Biochemist: The target is the STAS/SEC14 domain-containing protein from Corallococcus, and the binder is a 65-residue minibinder.
Target sequence: MEHQIREWTCGAHRIRMTAPDVLHTKYTGVVGLQDAKWALRVYEEMAAKGPFYLVAEVPGSELPAESRKYLANNVRAEWMRSVVYVGSDLSQRVVGKAMSVAMLLTGHAASFDTVFVDTMAQAEAWVDAHRLDHAPRRVG
Starting binder, the first reference: MTREERIRYFEFLRADLDRLEKRLKRSNLSRRDRRRAEDHIEDARAVVDILLDLERREERRRRRR

Structure prediction before any mutation:
């Protein structure tokens, strides 16, 4: 099993694989359609290895309607164990919730948590807690 | 973004939530997933309505100057 740290960059946007099951994305500025297509390609590569946590650091970013629609139509709910938005403002929370609904409508039987936190430390704590809570039970 | 651009964007978001709600009513989601989607839409609609109200009130105040 490969455990290397991977990083992908597109303009001012960055995605890092910070753990075998965690992508940390940092979006800066406008996430245009080509940026969204780039991000989707990374998500697909990660999903081929199994479900993962997407931690999206969003301060200073904007997701235009066409990019949101593209991602909502193409991101599969079963890829994600959770999506954690870090540092979102009110309009970004609207977009995140709309994205969650769209993904539920396009994926089957997959139910994942959409979470909004203020800091990366909170995001890490939430992922750790979620992973522990969903680990296989140990019998005596 | 300018105030005019923000208002148009928030109006678009509200319209998008309306479209998602219509899709949801026609969907075959589990009861749990349906409730989650409905809660997301309700929360998001409340926020976008507040954002629109704030921007439109500021627009009216500017016009009085």
């Amino acid at each position: 099993m490969e455990h290397q740290i991977r990083e992908w960059t597109c303009g001012a946007h960055r995605i890092r694989m910070t753990a075998p099951d965690v992508l940390h994305t940092k979006y800066t500025g406008v996430v245009g359609l080509q940026d969204a297509k780039w991000a989707l390609r990374v998500y697909e590569e990660m999903a081929a290895k199994g479900p993962f946590y997407l931690v999206a650091e969003v301060p200073g970013s904007e997701l235009p309607a066409e990019s949101r629609k593209y991602l909502a139509n193409n991101v599969r709910a079963e890829w994600m164990r959770s999506v954690v938005y870090v540092g979102s403002d009110l309009s970004q929370r609207v977009v995140g919730k709309a994205m969650s609904v769209a993904m539920l409508l396009t994926g089957h039987a997959a139910s994942f948590d959409t979470v909004f936190v203020d800091t990366m430390a909170q995001a890490e704590a939430w992922v750790d807690a979620h992973r522990l809570d969903h680990a296989p039970r140990r019998v005596g | 973004m300018t105030r005019e651009e923000r208002i148009r964007y928030f109006e678009f978001l509200r319209a998008d939530l309306d479209r998602l709600e219509k899709r949801l009513k026609r969907s075959n989601l589990s009861r749990r997933d349906r409730r989650r989607a409905e809660d997301h839409i309700e929360d998001a609609r409340a926020v976008v309505d507040i954002l629109l109200d704030l921007e439109r009130r500021e627009e009216r105040r500017r016009r009085r100057r």
Structures and outcomes alike are computed, not measured: every effect described here rests on how a structure prediction model scores the interface.

The first variant combines three swaps in the binder: serine 27 to asparagine, leucine 29 to alanine and alanine 44 to phenylalanine. Ser27 and Leu29, in the loop between the helices, lightly touch target Leu105, and Leu29 also reaches Leu104. Ala44, on helix 2, sits against target Val94 and Lys97. What happens?

Structural biologist: Predicted affinity decreases sharply, and the reference stands. The model finds no reliable placement for the variant, so there are no new contacts to read. Phenylalanine is much larger than alanine and may crowd the helix 2 contact, but the three swaps can't be separated.

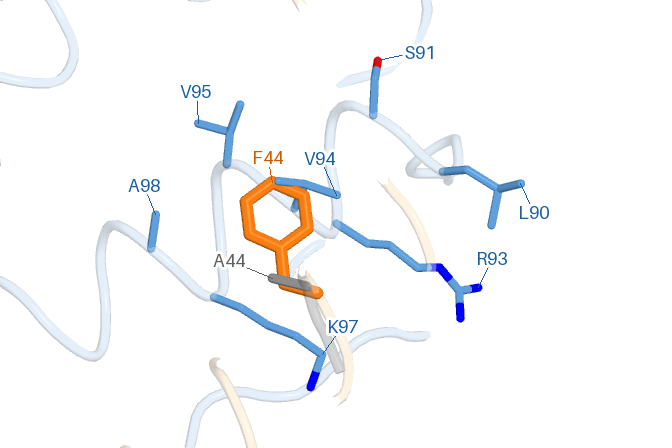
Alanine 44 to phenylalanine, with the variant laid onto the earlier design's pose: old side chain gray, new one orange, and target residues including Val94 and Lys97 blue. Dashes in these pictures mark polar contacts in a single prediction; the text counts only contacts that most of the models share.

Biochemist: Next, aspartate 16 to threonine, arginine 23 to tyrosine and alanine 37 to valine. Binder Asp16 forms a salt bridge with target Arg68, Arg23 lies against Leu105, and Ala37 meets Val101. Does the trio help?

Structural biologist: No, it is far inferior by the score, and the reference is unchanged. Again the predicted placement is unreliable. Threonine has no charge to pair with target Arg68, which may contribute, though no single swap can be blamed.

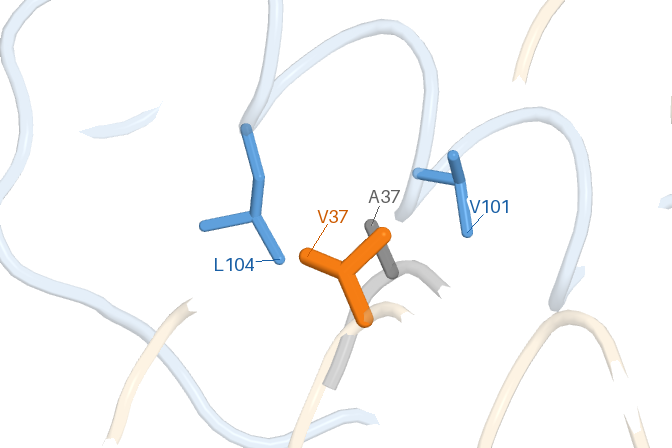
Alanine 37 to valine, near target Val101 and Leu104.

Biochemist: Now aspartate 16 to glutamate, leucine 20 to isoleucine and valine 47 to alanine. Asp16 pairs with target Arg68, Leu20 covers Ala98, Val101 and Ala102, and Val47 on helix 2 touches Leu90 and Val94.

Structural biologist: Predicted binding is weaker, so the reference is kept. Glu16 only grazes target Arg68, Ile20 loses Ala102, and Ala47 keeps Leu90 but not Val94, which binder Val48 now touches. The weakened charge pairing at Arg68 is one plausible reason, but the swaps came together.

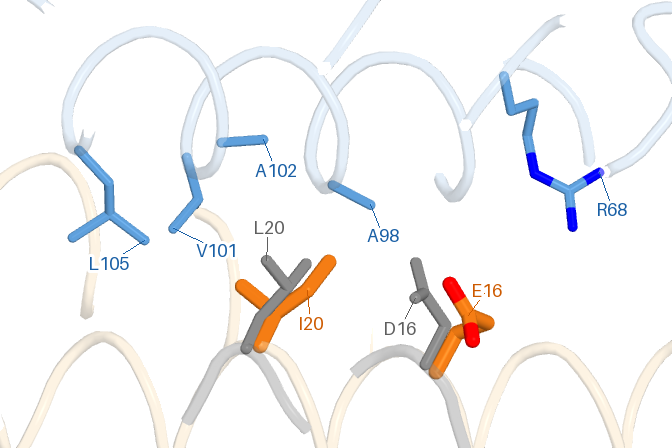
Leucine 20 to isoleucine and aspartate 16 to glutamate, with target Arg68, Ala98, Val101 and Ala102.

Biochemist: Consider arginine 36 to lysine, histidine 40 to leucine and aspartate 49 to threonine, all on helix 2. Arg36 hydrogen-bonds to target Ser111 and the backbone of Phe112 and pairs with Asp113. His40 rests on Lys97 and Val101, while Asp49 has no steady contact.

Structural biologist: Predicted affinity is essentially unchanged, and the reference stays. Lys36 keeps the bond to the Phe112 backbone and gains Leu104, but loses Ser111 and Asp113. Leu40 touches the same two target residues as His40. Lysine's retained positive charge and reach may explain the tolerance at 36.

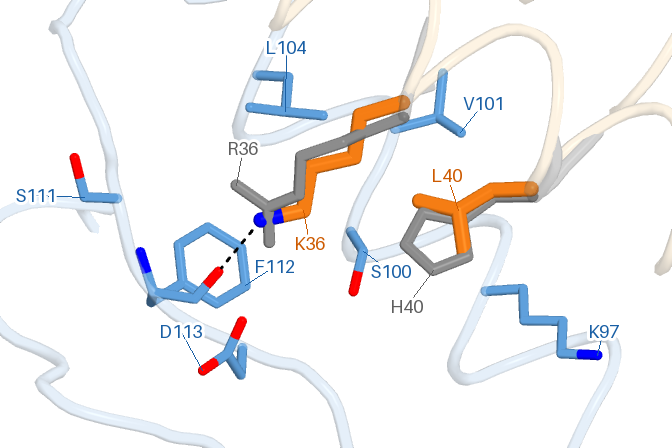
Arginine 36 to lysine and histidine 40 to leucine, with target Lys97, Val101, Leu104, Phe112 and Asp113.

Biochemist: A single swap now: valine 47 to glycine. In the reference, Val47 packs against target Leu90 and Val94. What does removing its side chain do?

Structural biologist: Predicted affinity increases, and this variant becomes the reference. Gly47 retains only slight contact with Leu90 and Val94. Elsewhere, binder Tyr9 gains Pro64 and Val95 and Leu13 gains Arg68, while Arg36 loses its bond to Ser111 and Ala44 loses Lys97. Removing bulk at 47 may let the binder settle into better contacts near its first helix.

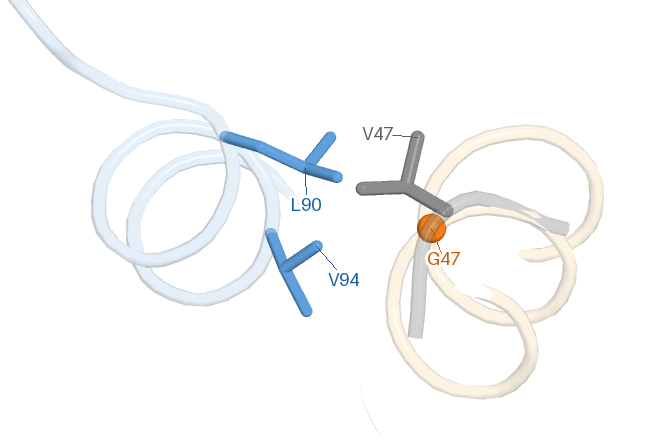
Valine 47 to glycine, beside target Leu90 and Val94.

Biochemist: With Gly47 in place, take alanine 46 to glycine. Ala46, also on helix 2, has no steady contact with the target.

Structural biologist: The score barely distinguishes the two, so the reference remains. Gly46 makes no steady contact either. The likely reason is simple: the swap has no direct contact to lose.

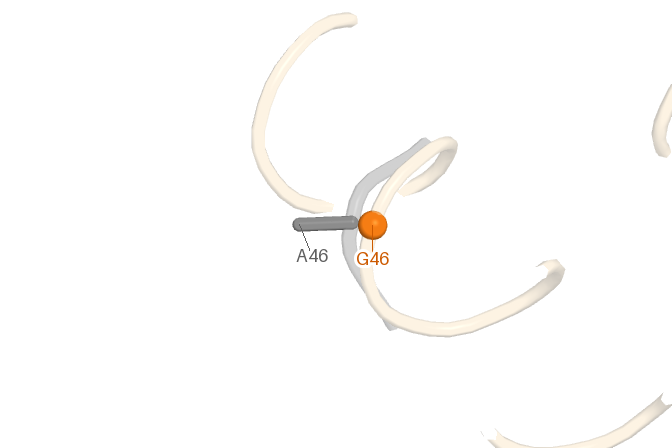
Alanine 46 to glycine, with no target residue close enough to be drawn.

Biochemist: What about aspartate 33 to arginine, histidine 40 to glutamine and alanine 44 to glycine? Here Asp33 touches target Ala110, His40 covers Lys97 and Val101, and Ala44 meets Val94.

Structural biologist: The trio is expected to reduce affinity, and it is not carried forward. Arg33 hydrogen-bonds to the backbone of target Ala109, and Gln40 bonds to Ser100 while keeping Val101. Gly44 makes only faint contact with Val94 and Lys97, and binder Leu13 loses Arg68. The new polar bonds may not repay the lost packing, but the swaps aren't isolated.

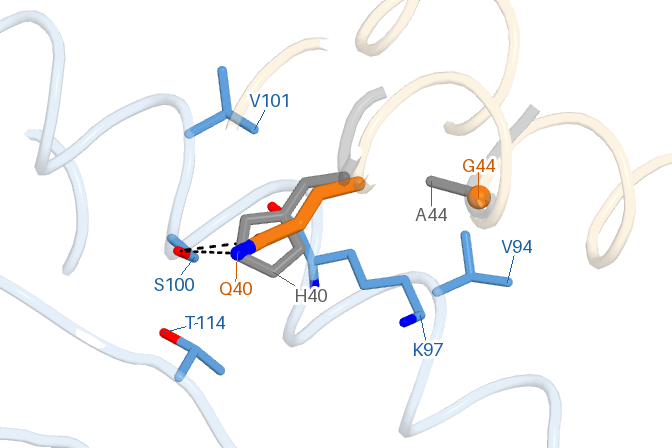
Histidine 40 to glutamine and alanine 44 to glycine, with target Val94, Lys97, Ser100 and Val101.

Biochemist: Back to position 47, alone: glycine 47 to threonine. Gly47 only skims target Leu90 and Val94.

Structural biologist: This variant is inferior by the score, and glycine stays in the reference. Thr47 packs on both Leu90 and Val94, and Ala44 regains Lys97. However, binder Met1 loses Glu62, and Tyr9 loses Pro64 and its hydrogen bond to the Leu63 backbone. Restoring bulk at 47 may cost more at the first helix than it earns locally.

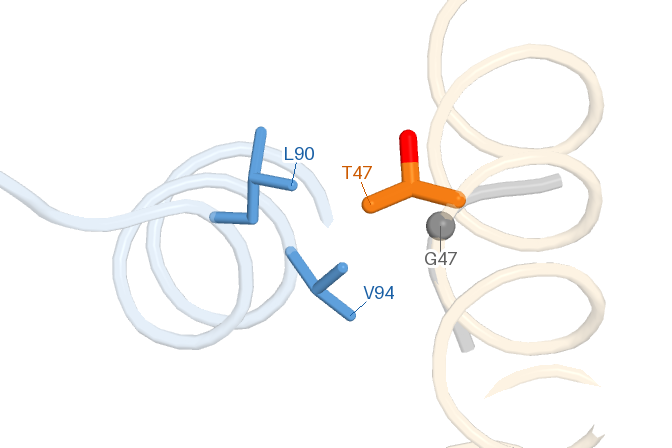
Glycine 47 to threonine, beside target Leu90 and Val94.

Biochemist: Then phenylalanine 12 to glycine, histidine 40 to leucine and glutamate 59 to alanine. Phe12, on helix 1, packs against target Ala65 and Lys69; His40 lies on Lys97 and Val101; Glu59 has no steady contact.

Structural biologist: Predicted binding is stronger, and all three swaps enter the reference. Gly12 just reaches Arg68, Leu40 keeps both of His40's contacts, and Ala59 touches nothing steadily. Tyr9 trades Pro64 and Val95 for Leu63, Leu13 gains Val95, and Arg36 exchanges its Asp113 salt bridge for Leu104. Apolar Leu40 may suit Val101 better than histidine, but the gain belongs to the trio.

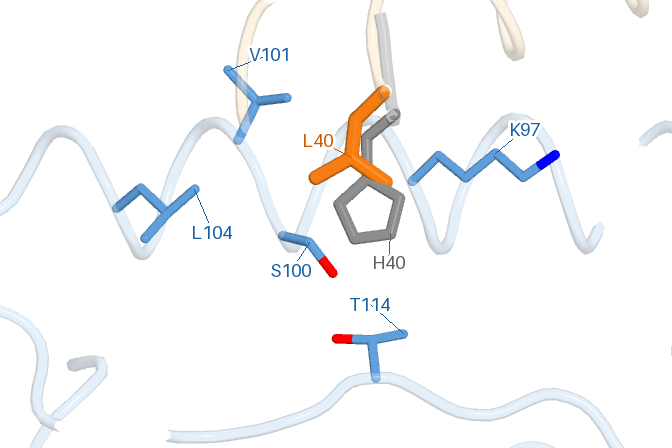
Histidine 40 to leucine, with target Lys97, Val101 and Leu104.

Biochemist: On that new reference, arginine 23 to isoleucine, leucine 24 to aspartate and leucine 29 to serine. All three binder residues pack on target Leu105.

Structural biologist: Predicted affinity drops steeply, so the reference holds. The variant has no dependable predicted placement. Placing a charged aspartate and a polar serine where two leucines met apolar Leu105 is a likely problem, though their shares are unknown.

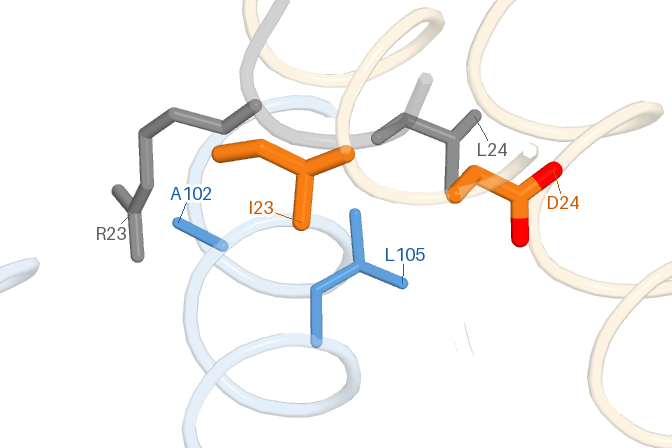
Arginine 23 to isoleucine and leucine 24 to aspartate, near target Ala102 and Leu105.

Biochemist: Would leucine 13 to isoleucine, leucine 29 to methionine and alanine 44 to methionine fare differently? Leu13 touches target Arg68, Val94 and Val95, Leu29 touches Leu105, and Ala44 touches Val94 and Lys97.

Structural biologist: It is far inferior by the score, and the reference stays. Once more the model can't place the variant reliably. These swaps keep the surface apolar, so polarity is not the explanation; the larger side chain at 44 may crowd the contact, but that is unproven.

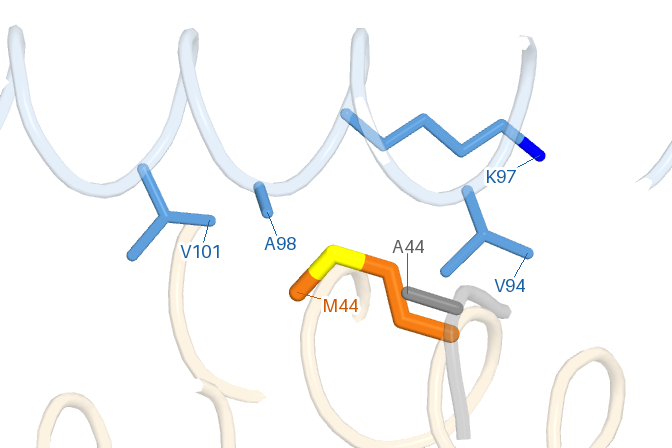
Alanine 44 to methionine, with target Val94, Lys97, Ala98 and Val101.

Biochemist: Next, phenylalanine 10 to histidine, leucine 24 to asparagine and leucine 29 to isoleucine. Phe10 on helix 1 only brushes target Ser91, while Leu24 and Leu29 pack on Leu105.

Structural biologist: Predicted affinity holds level, and the reference is retained. His10 packs on and hydrogen-bonds to Ser91, Asn24 and Ile29 both keep Leu105, and Tyr9 adds Pro64 and Ala65. Uncharged Asn24 and apolar Ile29 may be mild enough changes to preserve the Leu105 contact.

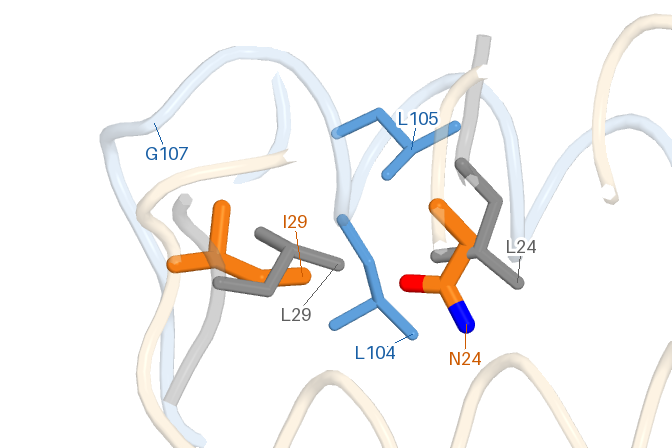
Leucine 29 to isoleucine and leucine 24 to asparagine, near target Leu104 and Leu105.

Biochemist: Now aspartate 33 to serine, arginine 36 to valine and leucine 51 to phenylalanine. Asp33 grazes target Leu104 and Ala109; Arg36 packs on Leu104 and bonds to the Phe112 backbone; Leu51, late on helix 2, covers Leu90 and Ser91.

Structural biologist: A large loss of affinity is expected, and the reference is unchanged. Ser33 lightly touches Leu104 and Ala110, Val36 only skims Leu104, and Phe51 keeps Leu90 but not Ser91. Valine cannot make the side-chain hydrogen bond that Arg36 made, a probable part of the loss.

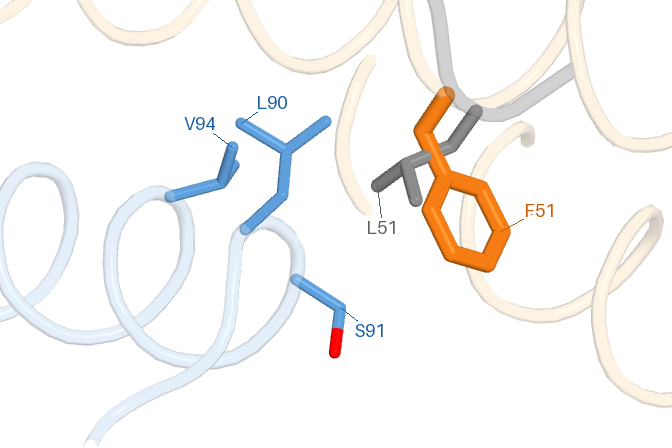
Leucine 51 to phenylalanine, with target Leu90, Ser91 and Val94.

Biochemist: Position 51 by itself, then: leucine 51 to lysine. The leucine packs on target Leu90 and Ser91.

Structural biologist: Predicted binding is weaker, and leucine is kept. Lys51 still touches Leu90 but loses Ser91; Tyr9 also loses Leu63, and Ile50 loses Leu90. A charged side chain is probably a poorer partner for apolar Leu90.

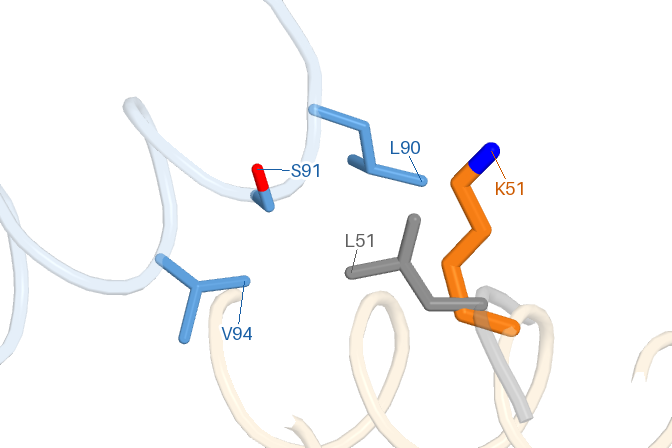
Leucine 51 to lysine, with target Leu90, Ser91 and Val94.

Biochemist: And its neighbor, isoleucine 50 to valine? Ile50 packs on target Leu90.

Structural biologist: No meaningful change is predicted, and the reference remains. Val50 makes the same contact, plausibly because it is also apolar and only slightly smaller.

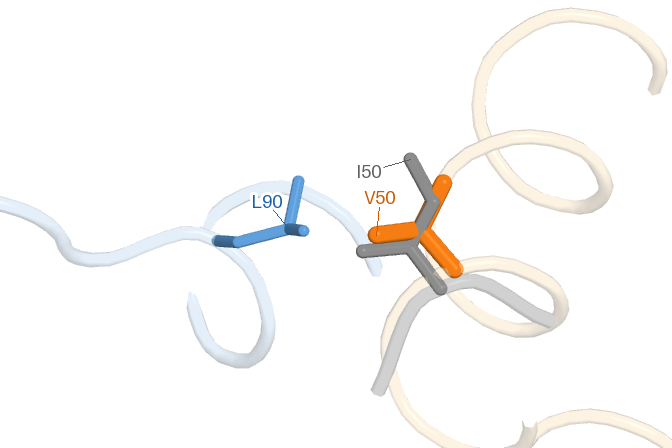
Isoleucine 50 to valine, beside target Leu90.

Biochemist: Try glycine 12 to asparagine, alanine 37 to leucine and leucine 51 to arginine. Gly12 barely meets target Arg68, Ala37 packs on Val101, and Leu51 covers Leu90 and Ser91.

Structural biologist: Predicted affinity falls heavily, and the reference stays. The binder shifts on the target, and none of the three new residues holds a steady contact. Leu13 loses Val94, Leu20 loses Ala98, and Leu29 loses Leu105. Charge at 51 and bulk at 37 may both disturb the fit, but the data don't divide the blame.

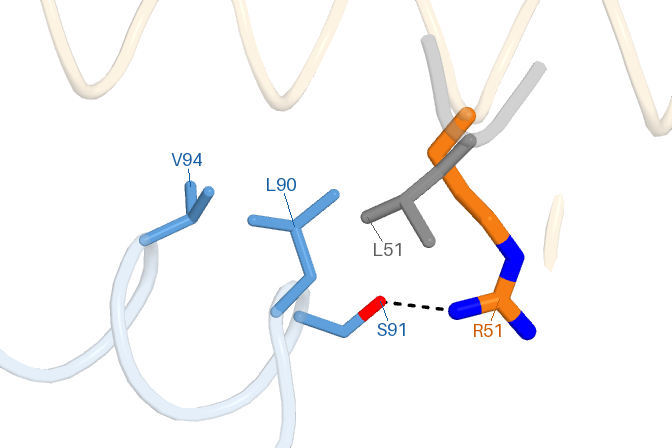
Leucine 51 to arginine, with target Leu90, Ser91 and Val94.

Biochemist: Arginine 36 to lysine returns, this time alone. Arg36 packs on target Leu104 and bonds to the Phe112 backbone.

Structural biologist: The two are about equal by the score, so arginine stays in the reference. Lys36 reproduces both contacts, consistent with its being another long, positively charged side chain.

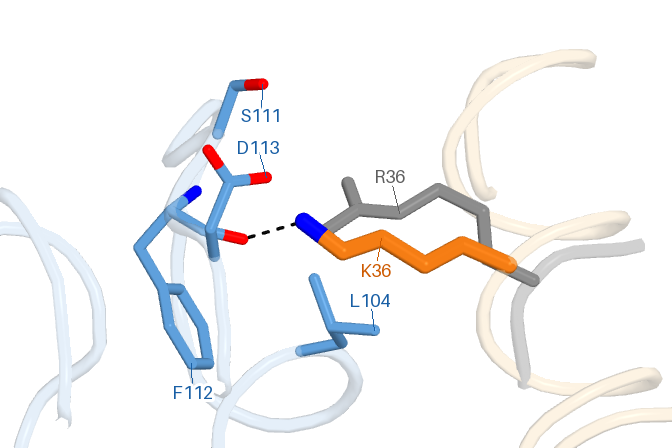
Arginine 36 to lysine, with target Leu104, Ser111, Phe112 and Asp113.

Biochemist: Finally, aspartate 33 to isoleucine, arginine 36 to tyrosine and alanine 44 to valine. Asp33 grazes target Leu104 and Ala109, Arg36 holds Leu104 and the Phe112 backbone, and Ala44 packs on Val94 and Lys97.

Structural biologist: Predicted affinity stays about the same, and the reference is not replaced. Ile33 adds a light touch on Ala110. Tyr36 keeps Leu104 but bonds to the Thr114 backbone instead. Val44 swaps Val94 for Ala98. Tyr9 gains Pro64, Ala65 and Val95, while Leu13 loses Val94 and Val95 and Leu17 loses Ala98. These gains and losses may roughly cancel.

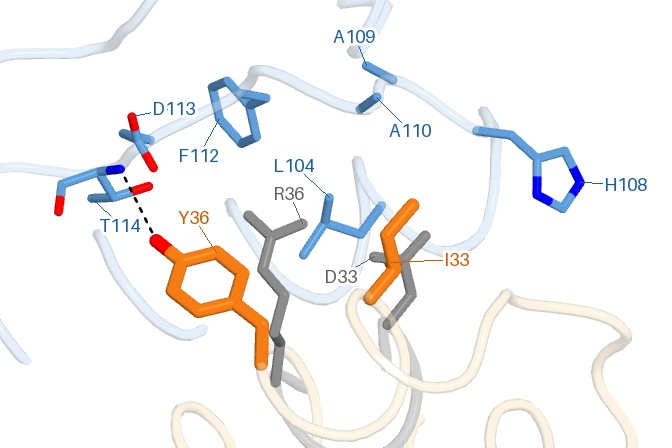
Arginine 36 to tyrosine and aspartate 33 to isoleucine, with target Leu104, Ala109, Phe112 and Thr114.

Biochemist: Which design ends up ahead?

Structural biologist: The reference carrying Gly12, Leu40, Gly47 and Ala59. Its predicted binding is far stronger than the starting design's.
Final binder: MTREERIRYFEGLRADLDRLEKRLKRSNLSRRDRRRAEDLIEDARAGVDILLDLERREARRRRRR

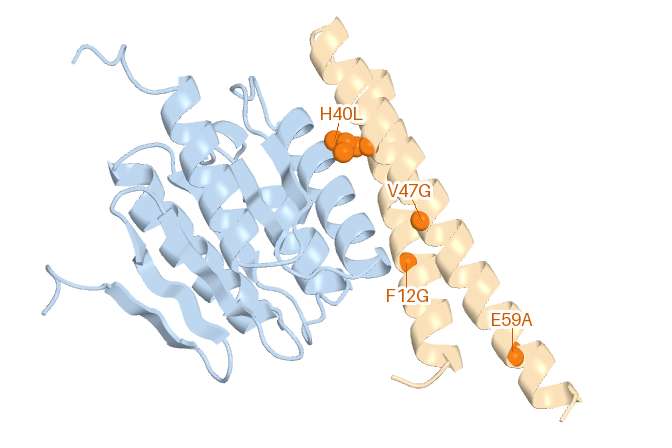
The whole final complex, target pale blue and binder pale orange, with the side chains that differ from the start as orange spheres.

Biochemist: So what does this target want from a binder?

Structural biologist: The predictions favor an apolar face on both helices. Binder Leu13, Leu20, Ala37, Leu40 and Ile41 cover the target's Val94 to Ala102 stretch, and Leu24 and Leu29 meet Leu105. At 24, asparagine is tolerated in one trio, while aspartate appears in a failing one.

Leucine is the best choice tried at 51, against target Leu90 and Ser91: lysine alone weakens the prediction, and phenylalanine and arginine occur in variants that fall much further. At 50, valine serves as well as isoleucine.

Keep position 47 minimal. Glycine outscores both valine and threonine in single swaps, even though they make more local contact. Position 44 seems to want a small apolar residue: alanine works and valine is tolerated, while phenylalanine, methionine and glycine all sit in losing combinations. Glycine at 12 arrives with a winning trio, so its own value is uncertain.

For polar contacts, keep Asp16 facing target Arg68; its replacements appear only in weaker variants, alongside other swaps. At 36, favor a long side chain that can pack on Leu104 and hydrogen-bond to the nearby backbone: arginine and lysine are equivalent, and tyrosine is tolerated in combination. Avoid charge against Leu90, be wary of it near Leu105, and don't assume that more contact at one position means stronger predicted binding overall.